# Mutating a nanobody against Nostoc Cas6/Cmx6

The target is the type I-MYXAN CRISPR-associated protein Cas6/Cmx6 from an unclassified Nostoc.

Target sequence: MDLIFNLIGETVPLDHGHELFSAIAHFEPELHKLNTVGIHTIVGIPKEGVIQLTKNSRLRIRLPVDQVRLVYPLAGKSLKIGKHTIRLGIPEIYLLEPAERLRSRIVIIQGYQEPGC

Starting nanobody, numbered sequentially along the chain: QVQLVESGGGLVQAGGSLRLSCAASGFTFPLVSGYWYRQAPGKEREWVAAIKFSDGSTRYADSVKGRFTISRDNAKNTVYLQMNSLKPEDTAVYYCNVLARRSSNEYGSYWGQGTQVTVSA

Predicted structure:
Amino acid sequence: MDLIFNLIGETVPLDHGHELFSAIAHFEPELHKLNTVGIHTIVGIPKEGVIQLTKNSRLRIRLPVDQVRLVYPLAGKSLKIGKHTIRLGIPEIYLLEPAERLRSRIVIIQGYQEPGC
Amino acid sequence: QVQLVESGGGLVQAGGSLRLSCAASGFTFPLVSGYWYRQAPGKEREWVAAIKFSDGSTRYADSVKGRFTISRDNAKNTVYLQMNSLKPEDTAVYYCNVLARRSSNEYGSYWGQGTQVTVSA
Repeated sequence: MDLIFNLIGETVPLDHGHELFSAIAHFEPELHKLNTVGIHTIVGIPKEGVIQLTKNSRLRIRLPVDQVRLVYPLAGKSLKIGKHTIRLGIPEIYLLEPAERLRSRIVIIQGYQEPGC
Repeated sequence: QVQLVESGGGLVQAGGSLRLSCAASGFTFPLVSGYWYRQAPGKEREWVAAIKFSDGSTRYADSVKGRFTISRDNAKNTVYLQMNSLKPEDTAVYYCNVLARRSSNEYGSYWGQGTQVTVSA
């Protein structure tokens, strides 16, 4: 399943994998214990060593359904990614089909906090 | 199949040194980051050090600054931790953690099994 956070901010580094993962792990050290967690690259407009965030830029975290509680507390947090700062909104939950087709998704709210879901 | 294997732990007297190694195998993409964590009995796992593979930049927990050095070998996909001036409070299981790409757009985190470090007074 995927948790997809809206982003509030202007830029992240062009190469942000290390800093992004480090910032997330600062808030949830148990996230590092899980080999099953995937963190997607943040997409935006590349400019002069940074990625300019757009309205479509998201932080997507792929994880097992029973581990949503480890990642949900990131909602509303500010992440320091190198010299850049972004804030996470309320996440949307996507249940992935076994074939992992993403043409149409059903948003499933798993009974954690309600605001924005 | 991906594997992380830590080595180099053991028993050492206070003031001594140890060098930990973490050999990563089975990855199709270059490593992005290396990390060391430790967990003492009855305590939460804590971060110790981090290295960015692309430029070799490092960060350390305050409790180990000036005594520990994280390094990497890109050719061997290996992360190291040089531990000097060891103290009894450094006694813990040390865990290697790496960040690697699984695809062009996804990062994954991987853990070793841990290696025991015991520092006697």

All structures and binding effects here are computed rather than measured, and may be mistaken.

## Ile51 to Gln and Lys52 to His

Carrying Ile51 to Gln and Lys52 to His in CDR2, the nanobody is predicted to attach far less firmly, so the starting sequence remains the working design. Ile51 only grazes the target's His18, but Lys52 packs against its His18 and Glu19 and forms a salt bridge with the latter. The mutant has no reliable pose. A shorter, mostly neutral histidine probably cannot keep that bridge, though either mutation could contribute.

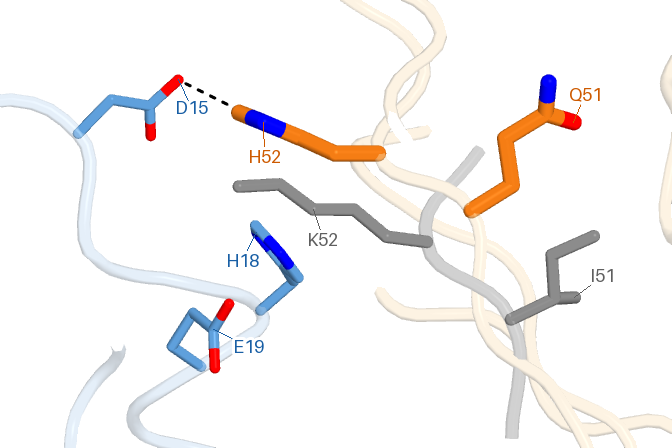
Lys52 to His and Ile51 to Gln near target Asp15, His18 and Glu19, with old side chains gray, new ones orange and target residues blue. Throughout, dashed lines are the polar contacts of just the one model drawn; a bond that most other predictions lack is treated as absent in the text.

## Ser54 to Ala and Tyr107 to Arg

Calculations indicate that Ser54 to Ala in CDR2, with Tyr107 to Arg in CDR3, strongly disfavors complex formation. Ser54 just brushes the target's Asp15. Tyr107 rests on target Gly17 and Thr41 and shares a backbone hydrogen bond with Ile39. No dependable pose remains, and the lost ring is the likelier, though unproven, cause.

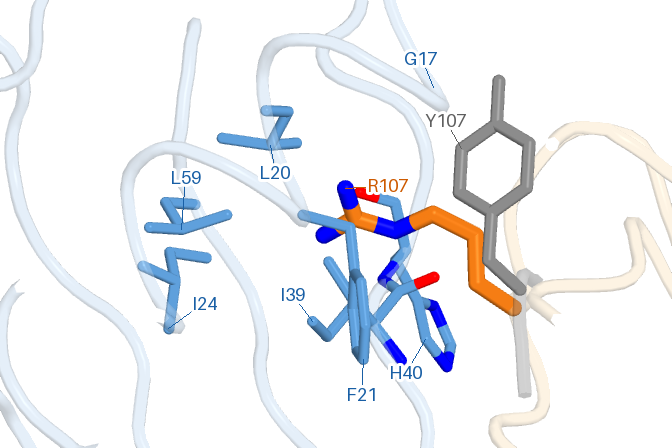
Tyr107 to Arg, overlaid on the earlier pose, near target Gly17, Phe21, Ile39 and His40.

## Tyr107 to Lys

For Tyr107 to Lys alone, the predicted result is a large loss of binding relative to the working design. The mutant finds no convincing placement. Glycine has no side chain, so the target's Gly17 leaves room for a flat ring to lie close, and a flexible, charged lysine seems a poor substitute.

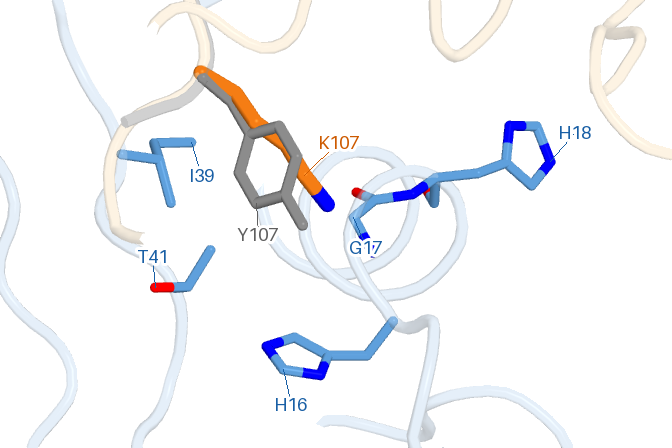
Tyr107 to Lys, overlaid on the earlier pose, near target Gly17, Ile39 and Thr41.

## Tyr107 to Gly

Tyr107 to Gly gives a binder that is expected to be much looser than the working design, again without a trustworthy pose. Glycine adds no charge and could still make the backbone bond to target Ile39. This suggests that the tyrosine side chain itself matters, through its packing and perhaps by steadying the loop.

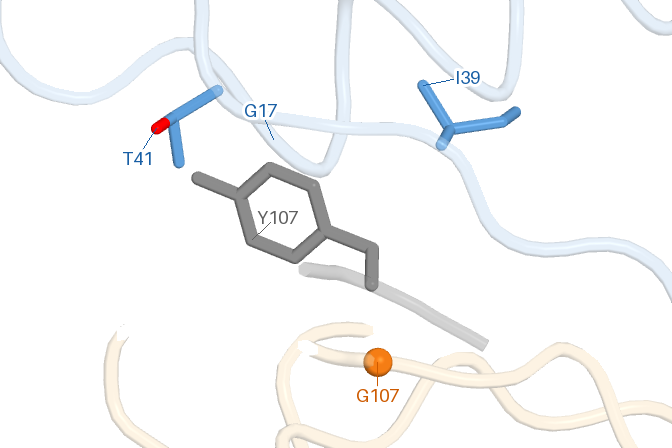
Tyr107 to Gly, overlaid on the earlier pose, near target Gly17, Ile39 and Thr41.

## Tyr35 to Phe and Leu99 to Phe

With Tyr35 to Phe in CDR1 and Leu99 to Phe in CDR3, the nanobody is predicted to attach less firmly. Tyr35 packs against the target's His18, Phe21 and His32 and hydrogen-bonds to Ser22, while Leu99 also touches that Phe21. The mutant loses a hydroxyl and gains bulk, which may crowd this patch, but its pose is too uncertain to separate the effects.

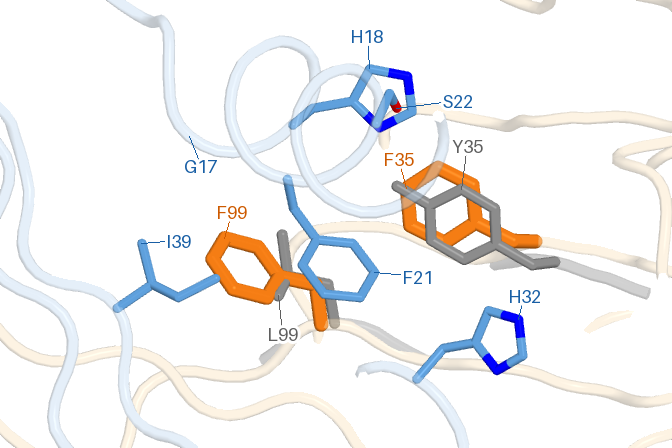
Tyr35 to Phe and Leu99 to Phe near target His18, Phe21, Ser22 and His32.

## Glu106 to Trp

The calculations indicate that Glu106 to Trp in CDR3 favors complex formation, and this mutant becomes the working design. Glutamate packs against target Gly38 and His40 and hydrogen-bonds to the histidine. Tryptophan gives up that bond but extends the packing to Ile39, Arg60 and Arg62. Its broad ring probably suits these strands because it can cover the glycine and lie against the arginines. Nearby, the binder's Asn105 gains packing on target His40, and its Ser109 gains a backbone bond with target Val37.

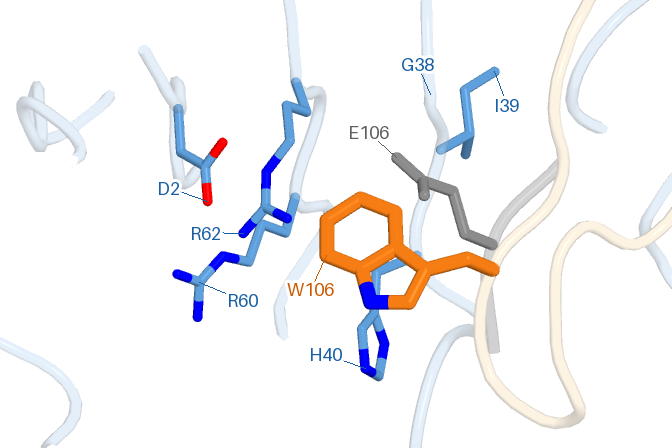
Glu106 to Trp near target Gly38, Ile39, His40, Arg60 and Arg62.

## Leu99 to Tyr and Asn105 to Asp

For Leu99 to Tyr with Asn105 to Asp, both in CDR3, the computed result is a large loss of binding. Leu99 lies against target Gly17 and Phe21, while Asn105 touches His40 and pairs with the backbone of Thr41. The mutant cannot be placed reliably. An aromatic residue may again be too big at position 99, but the new negative charge could also be responsible.

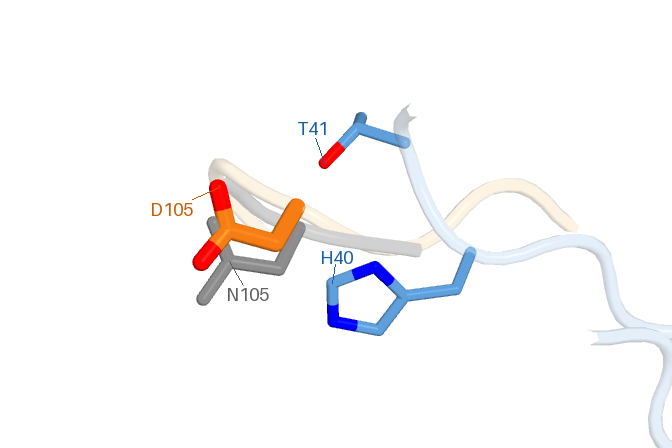
Asn105 to Asp, overlaid on the earlier pose, beside target His40 and Thr41.

## Gly26 to Thr and Asn105 to Ser

Gly26 to Thr in CDR1, together with Asn105 to Ser, yields a binder predicted to be tighter, and both mutations join the working design. Position 26 makes no lasting target contact before or after. Ser105 keeps the same contacts with target His40 and Thr41, and the binder's Val32 picks up packing against target Gly17. These small differences do not explain the gain or show which mutation provides it.

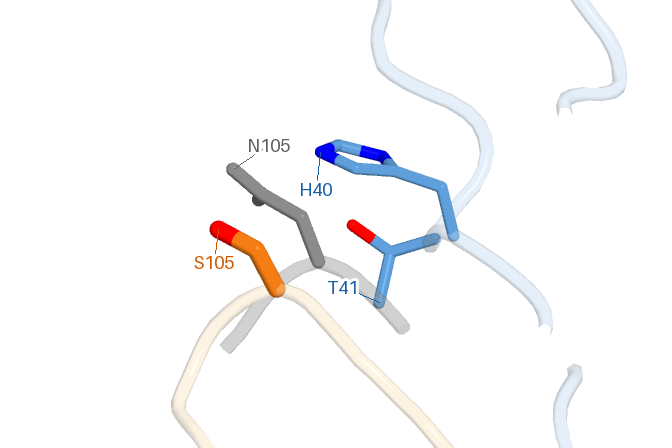
Asn105 to Ser beside target His40 and Thr41, with the old binder overlaid on the new pose.

## Tyr35 to Leu

Carrying Tyr35 to Leu, the nanobody is expected to attach less firmly than the working design. Leucine still packs against the target's Phe21 but cannot hydrogen-bond to Ser22, and the binder shifts position. Because the pose changes too, the missing bond cannot simply be blamed.

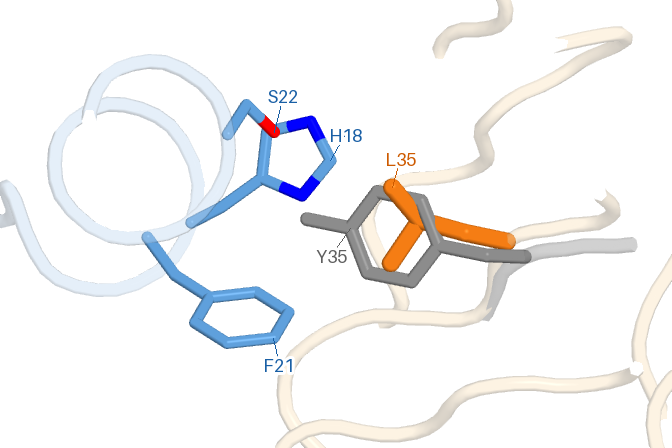
Tyr35 to Leu near target His18, Phe21 and Ser22.

## Ile51 to Asn and Lys52 to Arg

The calculations indicate that Ile51 to Asn with Lys52 to Arg disfavors complex formation. Arginine preserves the packing on target His18 and Glu19 and the salt bridge, while position 51 loses its faint touch on His18. Elsewhere, the binder's Val32 leaves target Gly17, and its Tyr107 loses a hydrogen bond to Gly17 and packing on Ile39. Keeping the charge is apparently not enough here, and either mutation may disturb the surrounding fit.

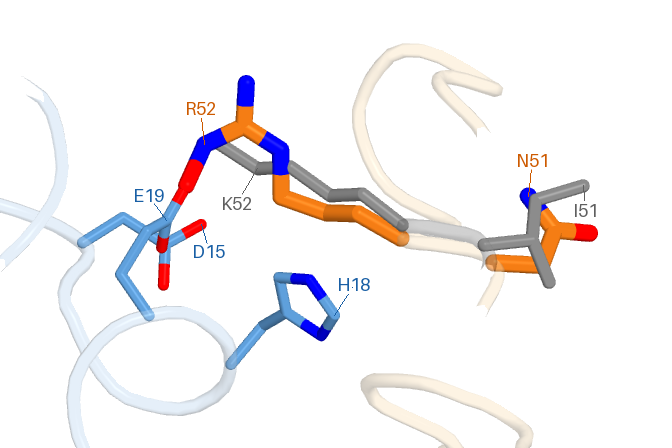
Lys52 to Arg and Ile51 to Asn near target Asp15, His18 and Glu19.

## Ser54 to Pro

For Ser54 to Pro, the predicted result is binding far below that of the working design, with no credible pose. The serine's slight contact with target Asp15 hardly accounts for this. Proline restricts the backbone and removes an amide hydrogen, so it may distort the CDR2 loop that presents Lys52.

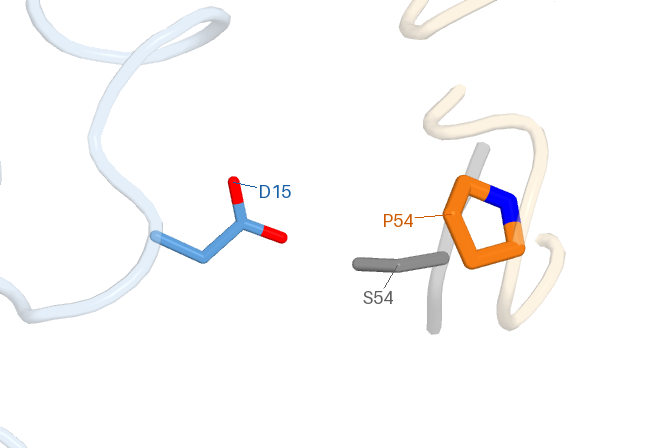
Ser54 to Pro beside target Asp15.

## Lys52 to Thr

Lys52 to Thr produces a binder modelled as much looser than the working design, and its pose is unresolved. This time the lysine is changed alone. Threonine is short and neutral, which supports the inference that this position needs reach and positive charge to engage the target's Glu19.

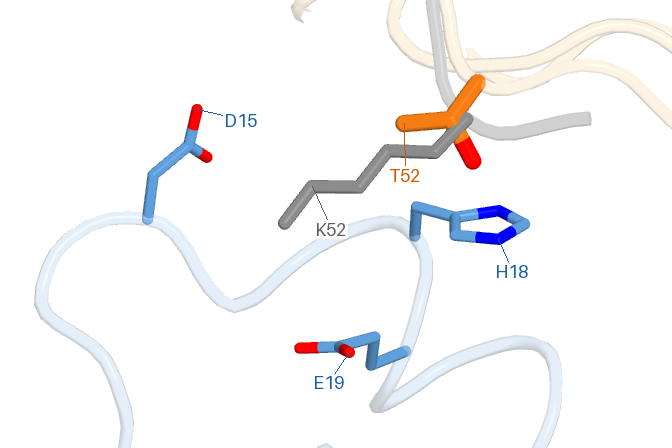
Lys52 to Thr near target Asp15, His18 and Glu19.

## Tyr35 to Thr

With Tyr35 to Thr, the nanobody is predicted to attach more firmly, making this the new working design. Threonine gives up the contacts with target Phe21 and Ser22 and only skims His18, and the pose shifts. The binder's Arg45 now hydrogen-bonds to target His32, its Tyr95 packs against that histidine, and its Asn97 meets target Phe21. In exchange, binder Val32 leaves target Gly17 and His18, and Lys52 loses its packing on Glu19.

The benefit seems indirect. A side chain smaller than tyrosine or leucine may let the nanobody settle into a better position, even at the cost of a hydrogen bond.

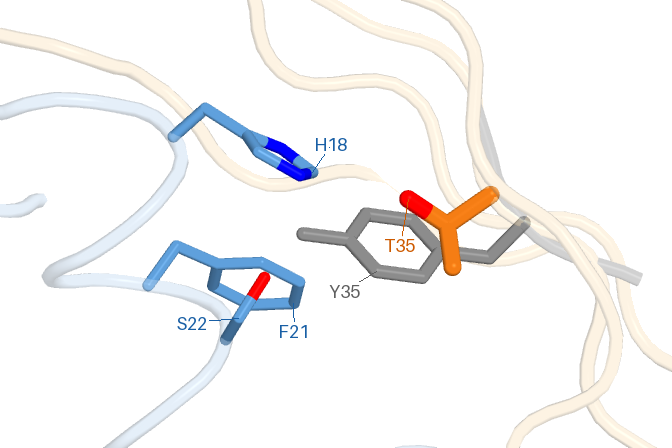
Tyr35 to Thr near target His18, Phe21 and Ser22.

## Thr28 to Ile and Arg102 to Val

The calculations indicate that Thr28 to Ile in CDR1, with Arg102 to Val in CDR3, favors complex formation, and both are carried forward. Thr28 has no stable target contact, and Arg102 by now only brushes target Ile106. In the mutant, Ile28 makes a backbone hydrogen bond to target Gln113, while Val102 packs on target Val107 and pairs with the backbone of Glu114.

The binder's Val2 also engages target Ile109 and Gln110, and its Phe27 meets target Gly111. The interface thus spreads along the target's C-terminal stretch. A compact nonpolar valine plausibly suits this spot better than arginine, but neither mutation is tested alone.

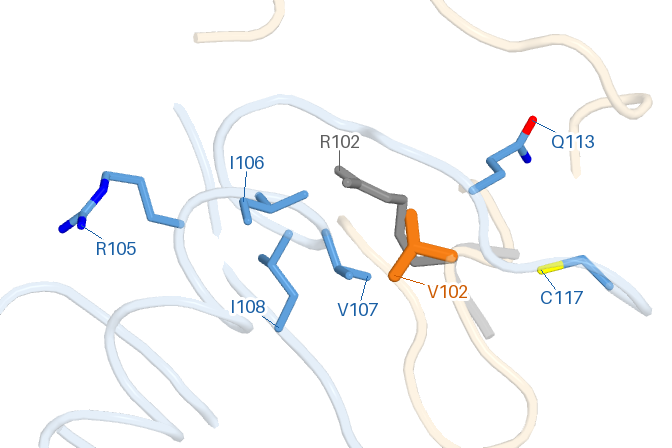
Arg102 to Val near target Ile106, Val107, Ile108 and Gln113.

## Tyr110 to Phe

For Tyr110 to Phe in CDR3, the predicted result is a loss of binding relative to the working design. The ring still packs on target Thr36, but the hydrogen bond to the backbone of Ile108 disappears with the hydroxyl. The binder's Phe27 and Ile28 also lose contacts with the target's Gly111 to Gln113 segment, suggesting that this hydroxyl helps hold the C-terminal stretch in place.

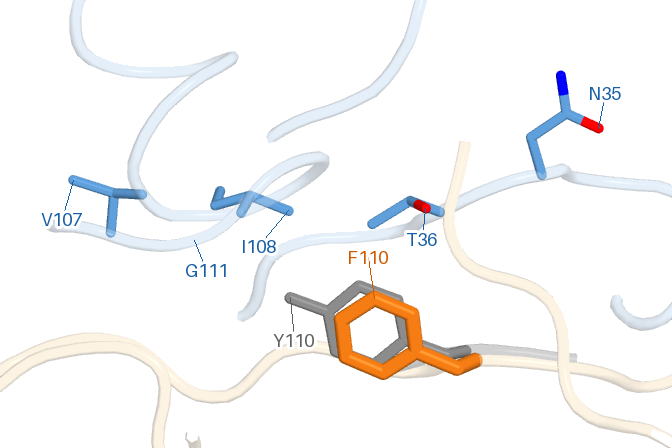
Tyr110 to Phe near target Thr36, Val107, Ile108 and Gly111.

## Phe29 to Gly and Ser105 to His

Phe29 to Gly in CDR1, combined with Ser105 to His, gives a binder expected to be looser than the working design. Phe29 packs against target Gln113 and Cys117 and makes a backbone hydrogen bond to Gln113, none of which glycine retains. The binder's Val2, Phe27 and Ile28 lose contacts too. His105 keeps the serine's contacts and adds a hydrogen bond to target Thr41, so the missing ring is the likelier cause.

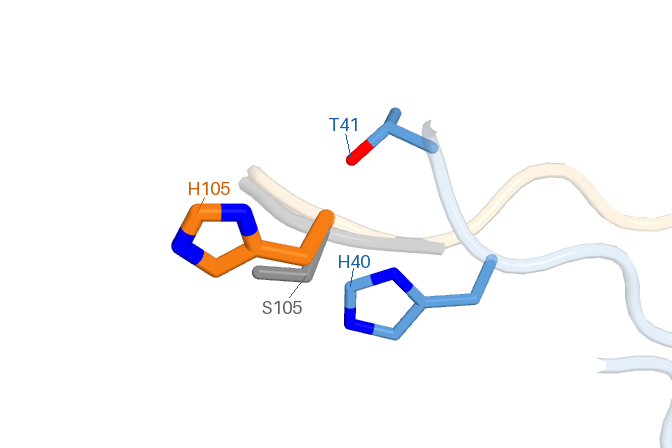
Ser105 to His beside target His40 and Thr41.

## Phe27 to Val and Ile28 to Asn

Carrying Phe27 to Val and Ile28 to Asn in CDR1, the nanobody is predicted to attach less firmly, and the working design stays unchanged. Val27 loses the ring's packing on target Gly111 and Gln113. Asn28 lacks the backbone bond to Gln113 and only grazes Gln110 and Gly111. The binder's Val2 and Phe29 also lose contacts, so these residues appear to work as a group.

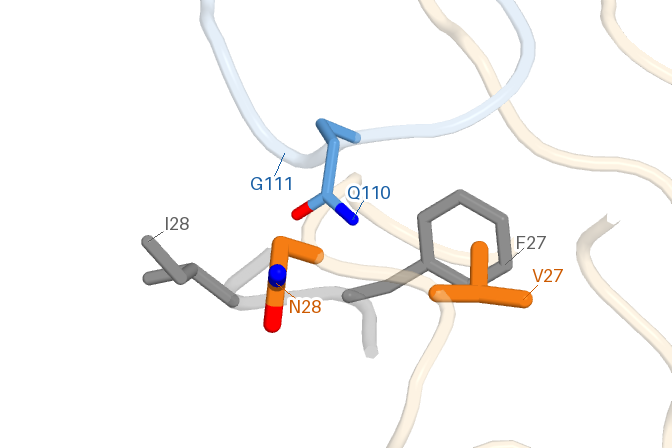
Ile28 to Asn and Phe27 to Val near target Gln110 and Gly111, with the old binder overlaid on the new pose.

## What the target wants from a binder

The best design carries Gly26 to Thr, Thr28 to Ile, Tyr35 to Thr, Arg102 to Val, Asn105 to Ser and Glu106 to Trp. It is predicted to bind far better than the start, with a confidently modelled interface.

Final nanobody: QVQLVESGGGLVQAGGSLRLSCAASTFIFPLVSGTWYRQAPGKEREWVAAIKFSDGSTRYADSVKGRFTISRDNAKNTVYLQMNSLKPEDTAVYYCNVLARVSSSWYGSYWGQGTQVTVSA

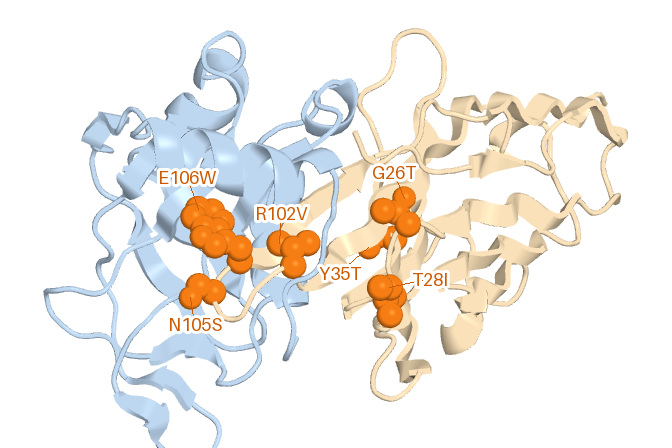
The final complex, with the target pale blue, the binder pale orange and side chains that differ from the start as orange spheres.

The predictions favor a CDR3 that pairs its backbone with the target's Val37, Ile39 and Thr41 and presents aromatic side chains: Trp106 over the target's strands, Tyr107 against its Gly17, and Tyr110 with a hydroxyl for its Ile108 backbone. They favor lysine at binder position 52, opposite target Glu19, and a small threonine at 35, with Arg45, Tyr95, Asn97, Leu99 and Trp111 gathered around target Phe21 and His32. Along the target's C-terminal stretch, they favor the nonpolar group of binder Phe27, Ile28, Phe29 and Val102, although the evidence there comes from paired mutations.

The predictions argue against lysine or glycine at binder position 107, a short neutral residue at 52, proline at 54, leucine at 35 and removing the hydroxyl at 110. Less certainly, they disfavor aromatic residues at 99 and smaller side chains in place of Phe27 or Phe29.